The surface that this binder covers has two characters. One part is a stretch of loops rich in alanine, valine and proline, which offers small greasy contacts. The other is a set of strands studded with arginines, whose positive charges invite acidic partners. The target is a Halobacterial output domain-containing protein from Halobacteriales, and the binder is a nanobody of 120 residues. Structures and outcomes alike are computed: each complex is predicted and then judged at its interface, and nothing here is measured.

Target sequence: MAACADAVADSWDRDWTDDASDVADRLEACLSENGVLGVLPGVLADAADAAGGELQAAPVAAPPYVVVTSRGPVLRATLDGGRLVVRFDVVRVTDDGRYERAADESSVVVDVR
Starting nanobody sequence: QVQLQESGGGLVQPGGSLRLSCAASGSTFSEYSMGWYRQDPGKGRELVALITPDGNTYYAGSVKGRFTISRDNAKNTVYLEMSSLKPEDTAVYYCNAVIEYGDDDFYDFWGQGTQVTVSS

Here is the predicted structure of the unmutated complex.
């Protein structure tokens, strides 16, 4: 996943871009080509098990379960007790609307809503 | 809230065709991703087909080339055209709607299901 974020950032003329959909599209293409998207449904299922929740359907690499945003992939599911969201924040958004490669200590964020 | 009502299920012979319909209540249908899932007794639901607001479609490998998902935003309706039906397609088919909120949140809604039976 980090290698795809690096490759997308390396494609910019400068250290940033203001084109959110280009970031998301390029990131998704790279993750798909490298087989990463195919692994993410299993990661989501494991996270749901760890949260003690039950999935309503087998997750697939498609909405709502897997969405690639301009900030990174997001895994999502409805559980009996709420919604599970897992974010991989590999690109950051600045206050002035620019997209930059996140620092090497980019976080995986797990949220139950 | 969104209410979903499936119709068009029934008994059909192998090789036959059916068209499932799912009517959605609500004023924002054009913003939803709409999908069809199916379920055998005692098993989880599995994706059959999905159509995004942009019109992009996704299909399970087992139905690709035989099933077609489409939407009519003027009628708040999603369709599943099923052809070359096989006994393995026998299941309860559920309509699903998903609406996105922000970058990382969503709500989903399910219909009550319609039975499709493929048998001689």
């Amino acid at each position: 996943m980090a290698a795809c974020a690096d490759a997308v950032a390396d494609s910019w003329d400068r250290d940033w871009t203001d084109d959110a959909s280009d970031v998301a599209d390029r990131l998704e293409a790279c993750l798909s080509e490298n087989g990463v998207l195919g692994v993410l449904p299993g990661v989501l299922a494991d996270a749901a098990d760890a949260a003690g929740g039950e999935l309503q359907a087998a997750p697939v690499a498609a909405p709502p379960y897997v969405v690639v945003t301009s900030r990174g992939p997001v895994l999502r599911a409805t559980l009996d007790g709420g919604r599970l969201v897992v974010r991989f924040d590999v690109v950051r958004v600045t206050d002035d609307g620019r997209y930059e490669r996140a620092a090497d200590e980019s976080s995986v964020v797990v949220d139950v809503r | 809230q969104v209410q979903l009502q499936e119709s068009g299920g029934g008994l059909v012979q192998p090789g036959g065709s059916l068209r499932l319909s799912c009517a959605a209540s609500g004023s924002t249908f054009s913003e939803y991703s709409m999908g069809w899932y199916r379920q055998d007794p005692g098993k989880g639901r599995e994706l059959v087909a999905l159509i995004t607001p942009d019109g992009n479609t996704y299909y399970a490998g087992s139905v690709k080339g035989r099933f077609t998902i489409s939407r009519d935003n003027a009628k708040n309706t999603v369709y599943l055209e099923m052809s070359s039906l096989k006994p393995e397609d026998t299941a309860v088919y559920y309509c699903n709607a998903v609406i996105e909120y922000g970058d990382d949140d969503f709500y989903d809604f399910w219909g009550q299901g319609t039975q499709v039976t493929v048998s001689s």

Residues are counted straight along each chain, not by an antibody numbering scheme. In the starting design, the binder's framework residues Tyr37, Arg45 and Leu47 rest on the target loops at Ala57 and Val60. Its third loop, CDR3, supplies most of the rest: Glu100, Asp103, Asp104 and Asp105 form salt bridges with target arginines, while Phe106 sits among Pro64, Arg76, Ala77, Thr78 and Arg83. Each design below is compared with the current lead, which at first is this starting nanobody.

The first design carries two substitutions in CDR3, phenylalanine 106 to glutamine and aspartate 108 to threonine. Phe106 packs against the five target residues just listed, and its backbone hydrogen-bonds to Arg83; Asp108 hydrogen-bonds to the target's Thr78. When both are modeled, the complex is strongly destabilized, and the lead stays. The new pose is too uncertain to read contacts from. Glutamine is polar and has no aromatic ring, so lost packing at 106 is a plausible cause, though the pair was not separated.

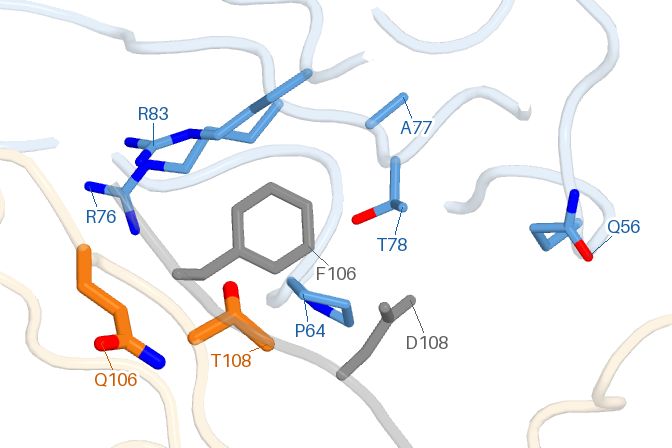
Close-up of phenylalanine 106 to glutamine and aspartate 108 to threonine, old side chains gray, new ones orange and target residues blue, including Arg76, Thr78 and Arg83. Each close-up shows one of several predicted models, with close polar atoms joined by dashes; a bond that most other predictions lack is treated as absent in the text.

The next design pairs glutamate 100 to arginine with tyrosine 107 to phenylalanine. Glu100 forms a salt bridge with the target's Arg76, and Tyr107 packs on Arg83. The predicted call is worse, so neither substitution is kept. No reliable pose shows the new contacts, but arginine 100 would bring positive charge towards a positive partner, which probably hurts.

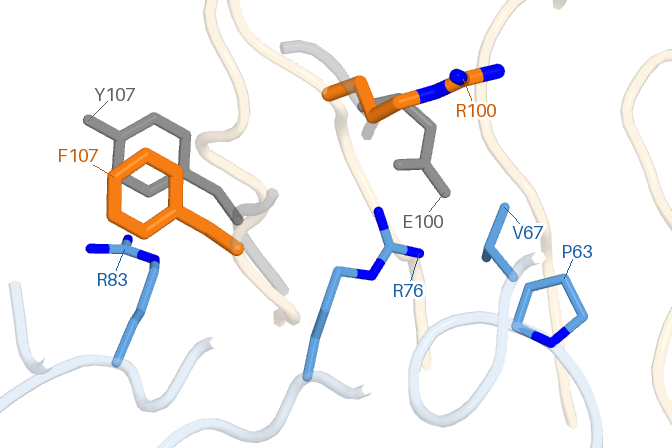
Close-up of glutamate 100 to arginine and tyrosine 107 to phenylalanine, laid onto the earlier design's pose, with the target's Arg76 and Arg83.

The same two positions change again, now glutamate 100 to tryptophan and tyrosine 107 to aspartate. The old contacts are as before: a salt bridge to Arg76 and packing on Arg83. As long as both substitutions are included, the binder is expected to underperform the current lead, which remains in place. The model gives no dependable placement for either side chain. Tryptophan is large but uncharged, so it cannot replace the salt bridge, a likely part of the loss.

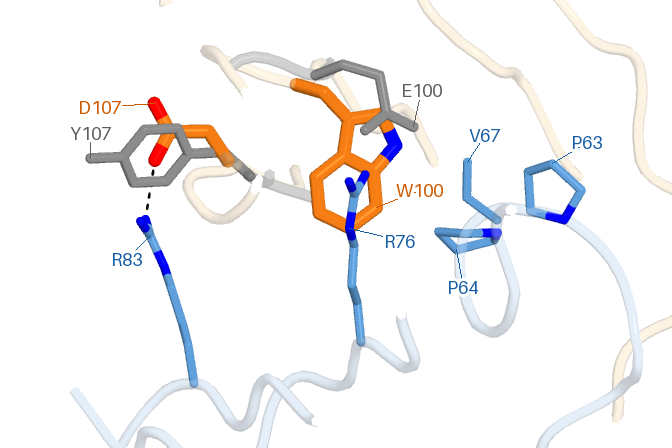
Close-up of glutamate 100 to tryptophan and tyrosine 107 to aspartate, with the target's Pro64, Arg76 and Arg83.

Now the substitutions are aspartate 105 to valine and aspartate 108 to serine. Asp105 forms salt bridges with the target's Arg83 and Arg113 and packs on Arg113; Asp108 hydrogen-bonds to Thr78. When the pair is modeled, the complex is destabilized, and the lead is unchanged. The new contacts cannot be read with confidence. Valine has no charge to offer two arginines, which may explain much of the result.

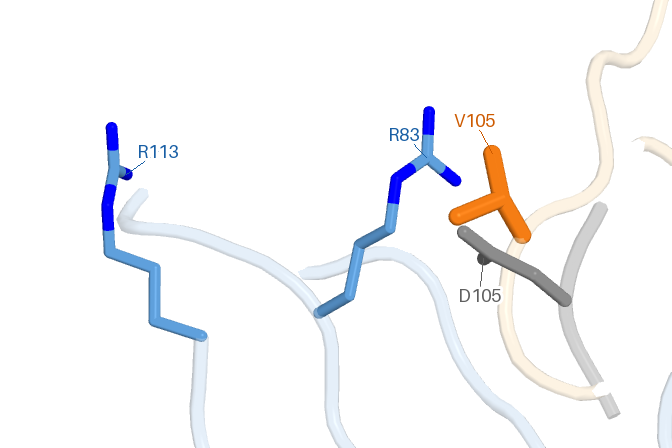
Close-up of aspartate 105 to valine, with the target's Arg83 and Arg113.

Another design joins aspartate 105 to glycine and phenylalanine 106 to leucine. Here the double salt bridge of Asp105 and the broad packing of Phe106 are both altered. The predicted call is worse, and the lead carries on as it was. Again the pose is not trustworthy enough to describe. Glycine has no side chain to meet the arginines, and leucine is greasy but not aromatic; either change could contribute.

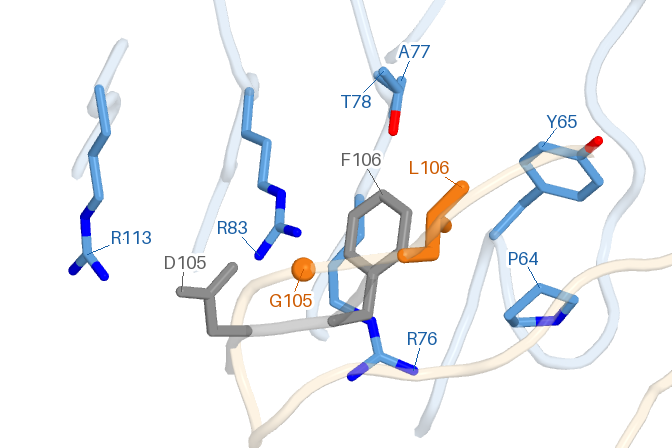
Close-up of phenylalanine 106 to leucine and aspartate 105 to glycine, with the target's Pro64, Arg83 and Arg113.

The following design reaches into the second loop, CDR2, with tyrosine 58 to aspartate, alongside aspartate 105 to serine. Tyr58 has no steady target contact at this stage, while Asp105 holds Arg83 and Arg113. With both included, the binder is expected to underperform the lead, so they are dropped. The predicted contacts are too unsure to report. Serine is polar but neutral, so the missing charge at 105 is again a reasonable suspect.

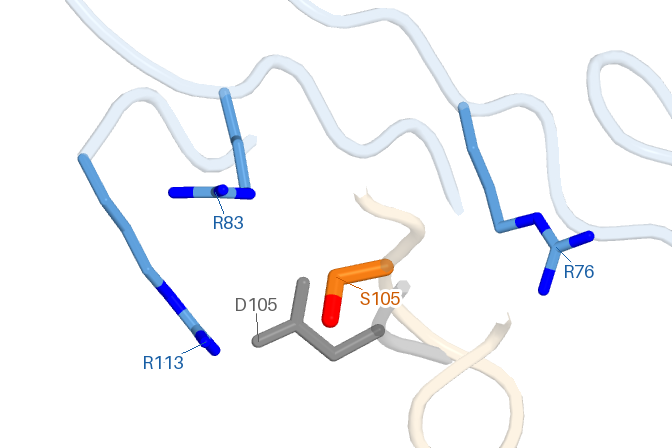
Close-up of aspartate 105 to serine, with the target's Arg76, Arg83 and Arg113.

Next come glycine 102 to serine and aspartate 104 to glutamate. Gly102 has no steady target contact; Asp104 packs on Val85 and Arg87 and forms salt bridges with Arg87 and Arg113. When both are modeled, the complex is stabilized, and this design becomes the current lead. Glu104 keeps every contact of the old aspartate, Ser102 makes only a light touch on Arg76, and Phe106 gives up its packing on Thr78. Keeping the acid fits the arginines around it, but these contacts do not account for the gain.

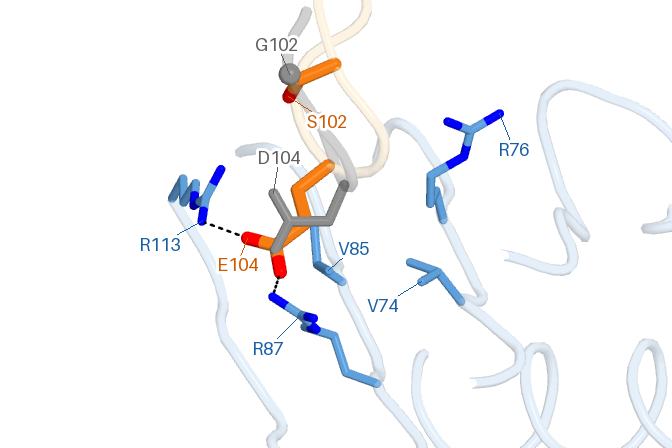
Close-up of aspartate 104 to glutamate and glycine 102 to serine, with the target's Arg76, Val85, Arg87 and Arg113.

From this lead, the substitutions are tyrosine 58 to alanine and glutamate 104 to glutamine. Tyr58 now packs on the target's Ala62, and Glu104 has the contacts just described. The predicted call is worse, and the lead holds. Ala58 finds no steady contact. Gln104 still packs on Val85 and hydrogen-bonds to Arg113, but both salt bridges are gone, while the backbone of Ser102 gains a hydrogen bond to Arg76. Losing the negative charge is a likely cost, with the loss at 58 a possible second.

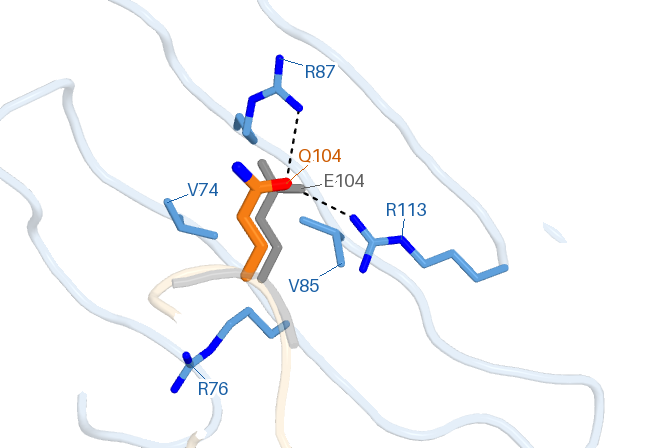
Close-up of glutamate 104 to glutamine, with the target's Val85, Arg87 and Arg113.

Phenylalanine 106 to arginine is then combined with tyrosine 107 to proline. In the lead, Phe106 packs on Pro64, Arg76, Ala77 and Arg83 and keeps its backbone hydrogen bond to Arg83, which Tyr107 only grazes. As long as both substitutions are present, the binder is expected to fall far behind the lead, which stays. No firm pose emerges. Arginine 106 would place a positive charge near Arg76 and Arg83, so repulsion is a fair guess.

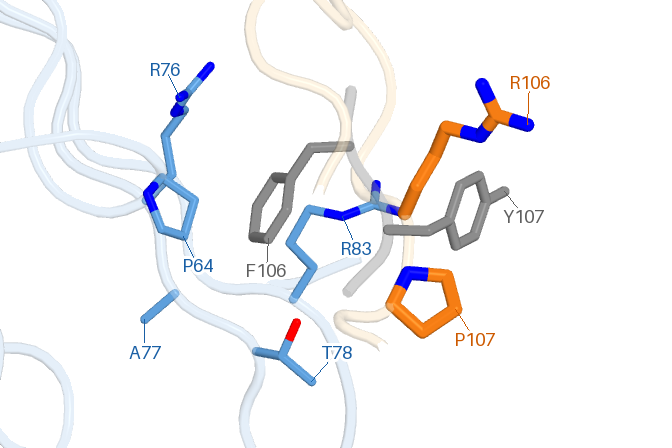
Close-up of phenylalanine 106 to arginine and tyrosine 107 to proline, laid onto the earlier design's pose, with the target's Pro64, Arg76 and Arg83.

Threonine 57 to leucine, in CDR2, comes with tyrosine 101 to leucine, in CDR3. Neither old residue has a steady target contact. When the two are modeled, the complex is stabilized, and the design becomes the new lead. Neither leucine gains a steady contact either. The one recorded change is a backbone hydrogen bond from Ser102 to Arg76, and that same bond appeared in the weaker alanine 58 and glutamine 104 design, so the contacts leave this gain unexplained.

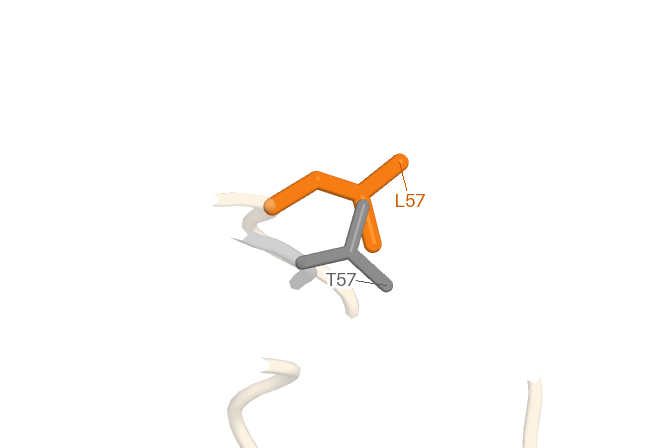
Close-up of threonine 57 to leucine, with no target residue close enough to be drawn.

Tyrosine 58 to proline is paired with serine 102 to glutamine. Tyr58 packs on the target's Ala62 and Pro63, and the backbone of Ser102 hydrogen-bonds to Arg76. The predicted call is better, and both substitutions go forward in a new lead. Pro58 makes only slight contact with Ala62, and Gln102 has no steady contact. Leu50 loses its packing on Pro63, and Asp103 loses its packing on Thr69. The backbone of Asp103 now bonds to Arg113 instead of Arg76, while Glu104 packs on Val74 and its backbone bonds to Arg76. The resettled CDR3 may compensate for what is lost, but the credit cannot be divided.

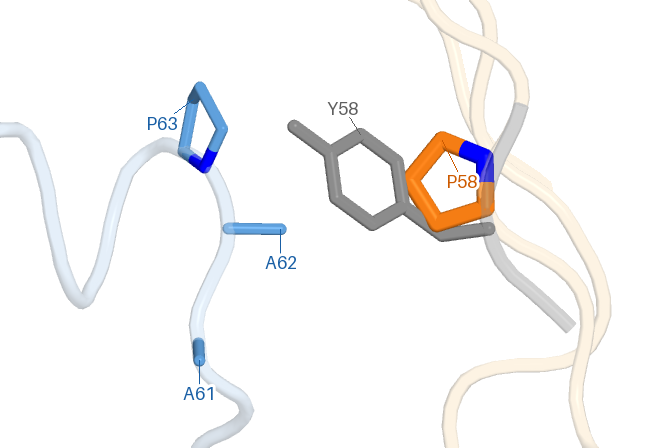
Close-up of tyrosine 58 to proline, with the target's Ala62 and Pro63.

Proline 53 to serine and asparagine 56 to lysine both lie in CDR2, where neither old residue has a steady contact. With both included, the binder is expected to track the current lead closely, and the lead is retained. Ser53 still touches nothing steadily. Lys56 forms a salt bridge with the target's Glu28, as opposite charges can, but the binder's Trp110 loses its hydrogen bond to the target's Gln56. That trade may explain the level result.

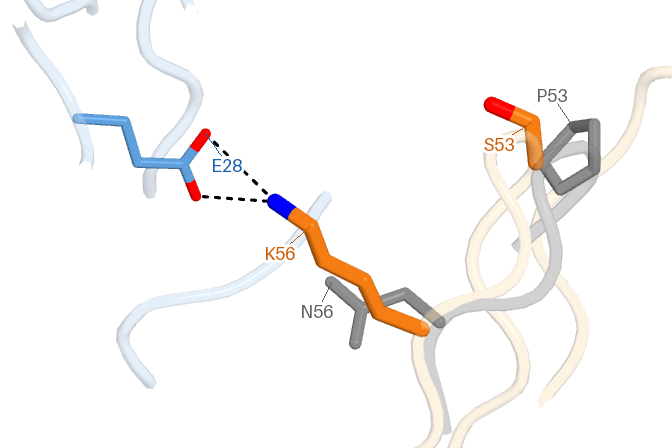
Close-up of asparagine 56 to lysine and proline 53 to serine, with the target's Glu28.

Serine 33 to arginine, in CDR1, is joined by phenylalanine 106 to tyrosine. Ser33 lightly touches the target's Pro63; Phe106 has its usual packing and backbone bond. When both are modeled, the complex is strongly destabilized, and the lead stands. The pose is too uncertain to show what replaces the old contacts. A large, charged arginine beside a proline is one plausible problem, but tyrosine 106 may share the blame.

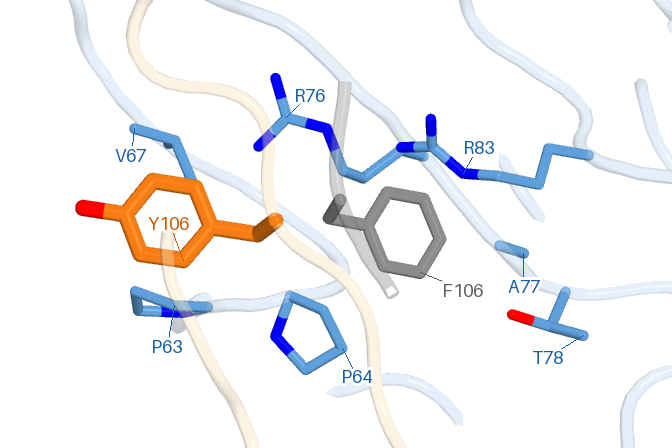
Close-up of phenylalanine 106 to tyrosine, with the target's Pro64, Arg76, Thr78 and Arg83.

Tyrosine returns at 106, this time with glutamate 100 to aspartate. Glu100 holds Arg76 by a salt bridge, and Phe106 is as before. The predicted call is worse, and neither substitution is adopted. Yet Asp100 keeps the salt bridge, and Tyr106 keeps the old packing and backbone bond while its side chain adds hydrogen bonds to Thr78, including one to that residue's backbone. Glu104 also gains packing on Arg87, and the backbone of Asp105 a bond to Arg76. Against this, Asp105 loses packing on Arg113, Tyr107 on Arg83, and Trp110 its bond to Gln56. Those losses may outweigh the added polar contacts.

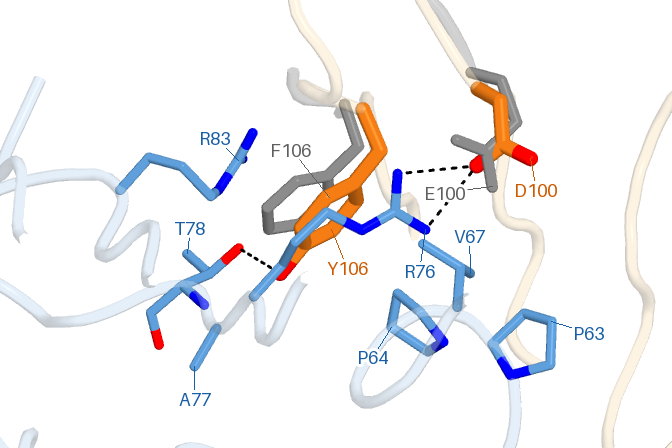
Close-up of phenylalanine 106 to tyrosine and glutamate 100 to aspartate, with the target's Arg76, Thr78 and Arg83.

Proline 58 to lysine now accompanies aspartate 103 to proline. Pro58 lightly touches Ala62, and the backbone of Asp103 hydrogen-bonds to Arg113. As long as both are included, the binder is expected to underperform the lead, which is kept. Lys58 packs on Ala62; Pro103 packs on Thr69, with its backbone bonded to Arg76. Glu104 gains packing on Val85 and Arg87 but loses Val74 and its backbone bond to Arg76, and Asp105 no longer packs on Arg113. Removing an acid from an arginine-rich area is a possible cause.

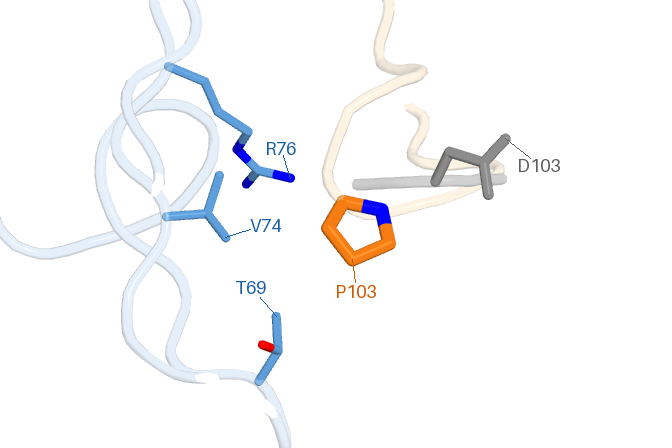
Close-up of aspartate 103 to proline, the old binder laid onto the new pose, with the target's Thr69, Val74 and Arg76.

Two tyrosines enter CDR2 together: leucine 50 to tyrosine and proline 58 to tyrosine. Leu50 lightly touches the target's Ala62 and Pro63, and Pro58 touches Ala62. When both are modeled, the complex is strongly destabilized, and the lead is unchanged. Tyr50 packs on Pro63 and Pro64, Tyr58 packs on Ala62, and the binder's Tyr37 packs on and hydrogen-bonds to the target's Tyr65. But Leu47 loses Val60, Phe106 loses Pro64, and Trp110 loses Ala57. The added bulk probably displaces these neighbors.

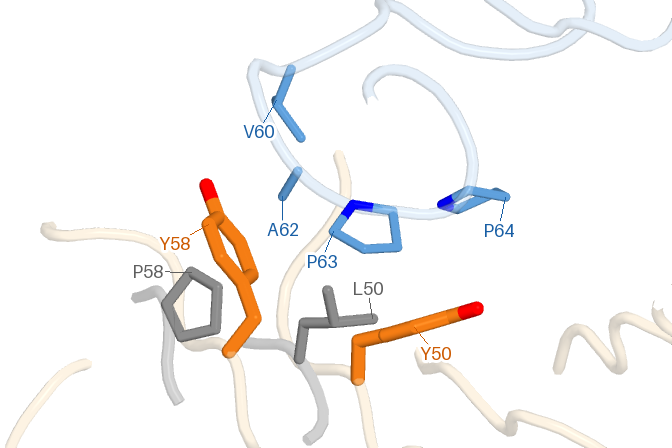
Close-up of leucine 50 to tyrosine and proline 58 to tyrosine, with the target's Val60, Ala62, Pro63 and Pro64.

The overall best is therefore the lead set by proline 58 and glutamine 102. Relative to the start it carries leucine 57, proline 58, leucine 101, glutamine 102 and glutamate 104. It is predicted to be far better than the starting design, though its modeled interface earns only moderate confidence.

Best design sequence: QVQLQESGGGLVQPGGSLRLSCAASGSTFSEYSMGWYRQDPGKGRELVALITPDGNLPYAGSVKGRFTISRDNAKNTVYLEMSSLKPEDTAVYYCNAVIELQDEDFYDFWGQGTQVTVSS

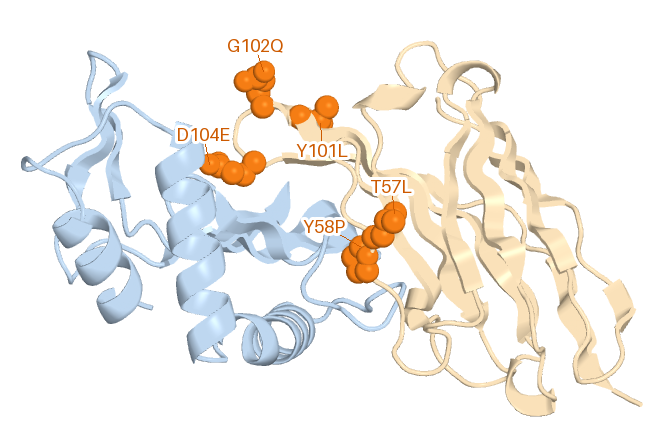
The whole final complex, target pale blue and binder pale orange, with the side chains that differ from the start shown as orange spheres.

What the predictions favor is an acidic, aromatic CDR3 against the arginine-bearing strands, with small greasy framework contacts on the loops. Position 106 carries the broadest packing and favors phenylalanine: designs with glutamine, leucine, arginine or tyrosine there all fall behind, though always alongside a second substitution. Position 105 favors aspartate, facing Arg83 and Arg113; valine, glycine and serine all appear in weaker designs. Position 100 favors glutamate facing Arg76, and even aspartate, which keeps the salt bridge, comes in a weaker pair. Position 104 favors an acid, with glutamate in the best design and neutral glutamine in a weaker one. Keeping Tyr107 and Asp108 also looks prudent, but their replacements were never tested alone. In CDR2, proline 58 belongs to the best design, yet its own share of the gain is unknown. The things to avoid are positive or neutral side chains where acids meet arginines, polar or charged replacements for Phe106, and, more tentatively, extra bulk at position 50. A new contact is not enough by itself: it has to leave its neighbors in place.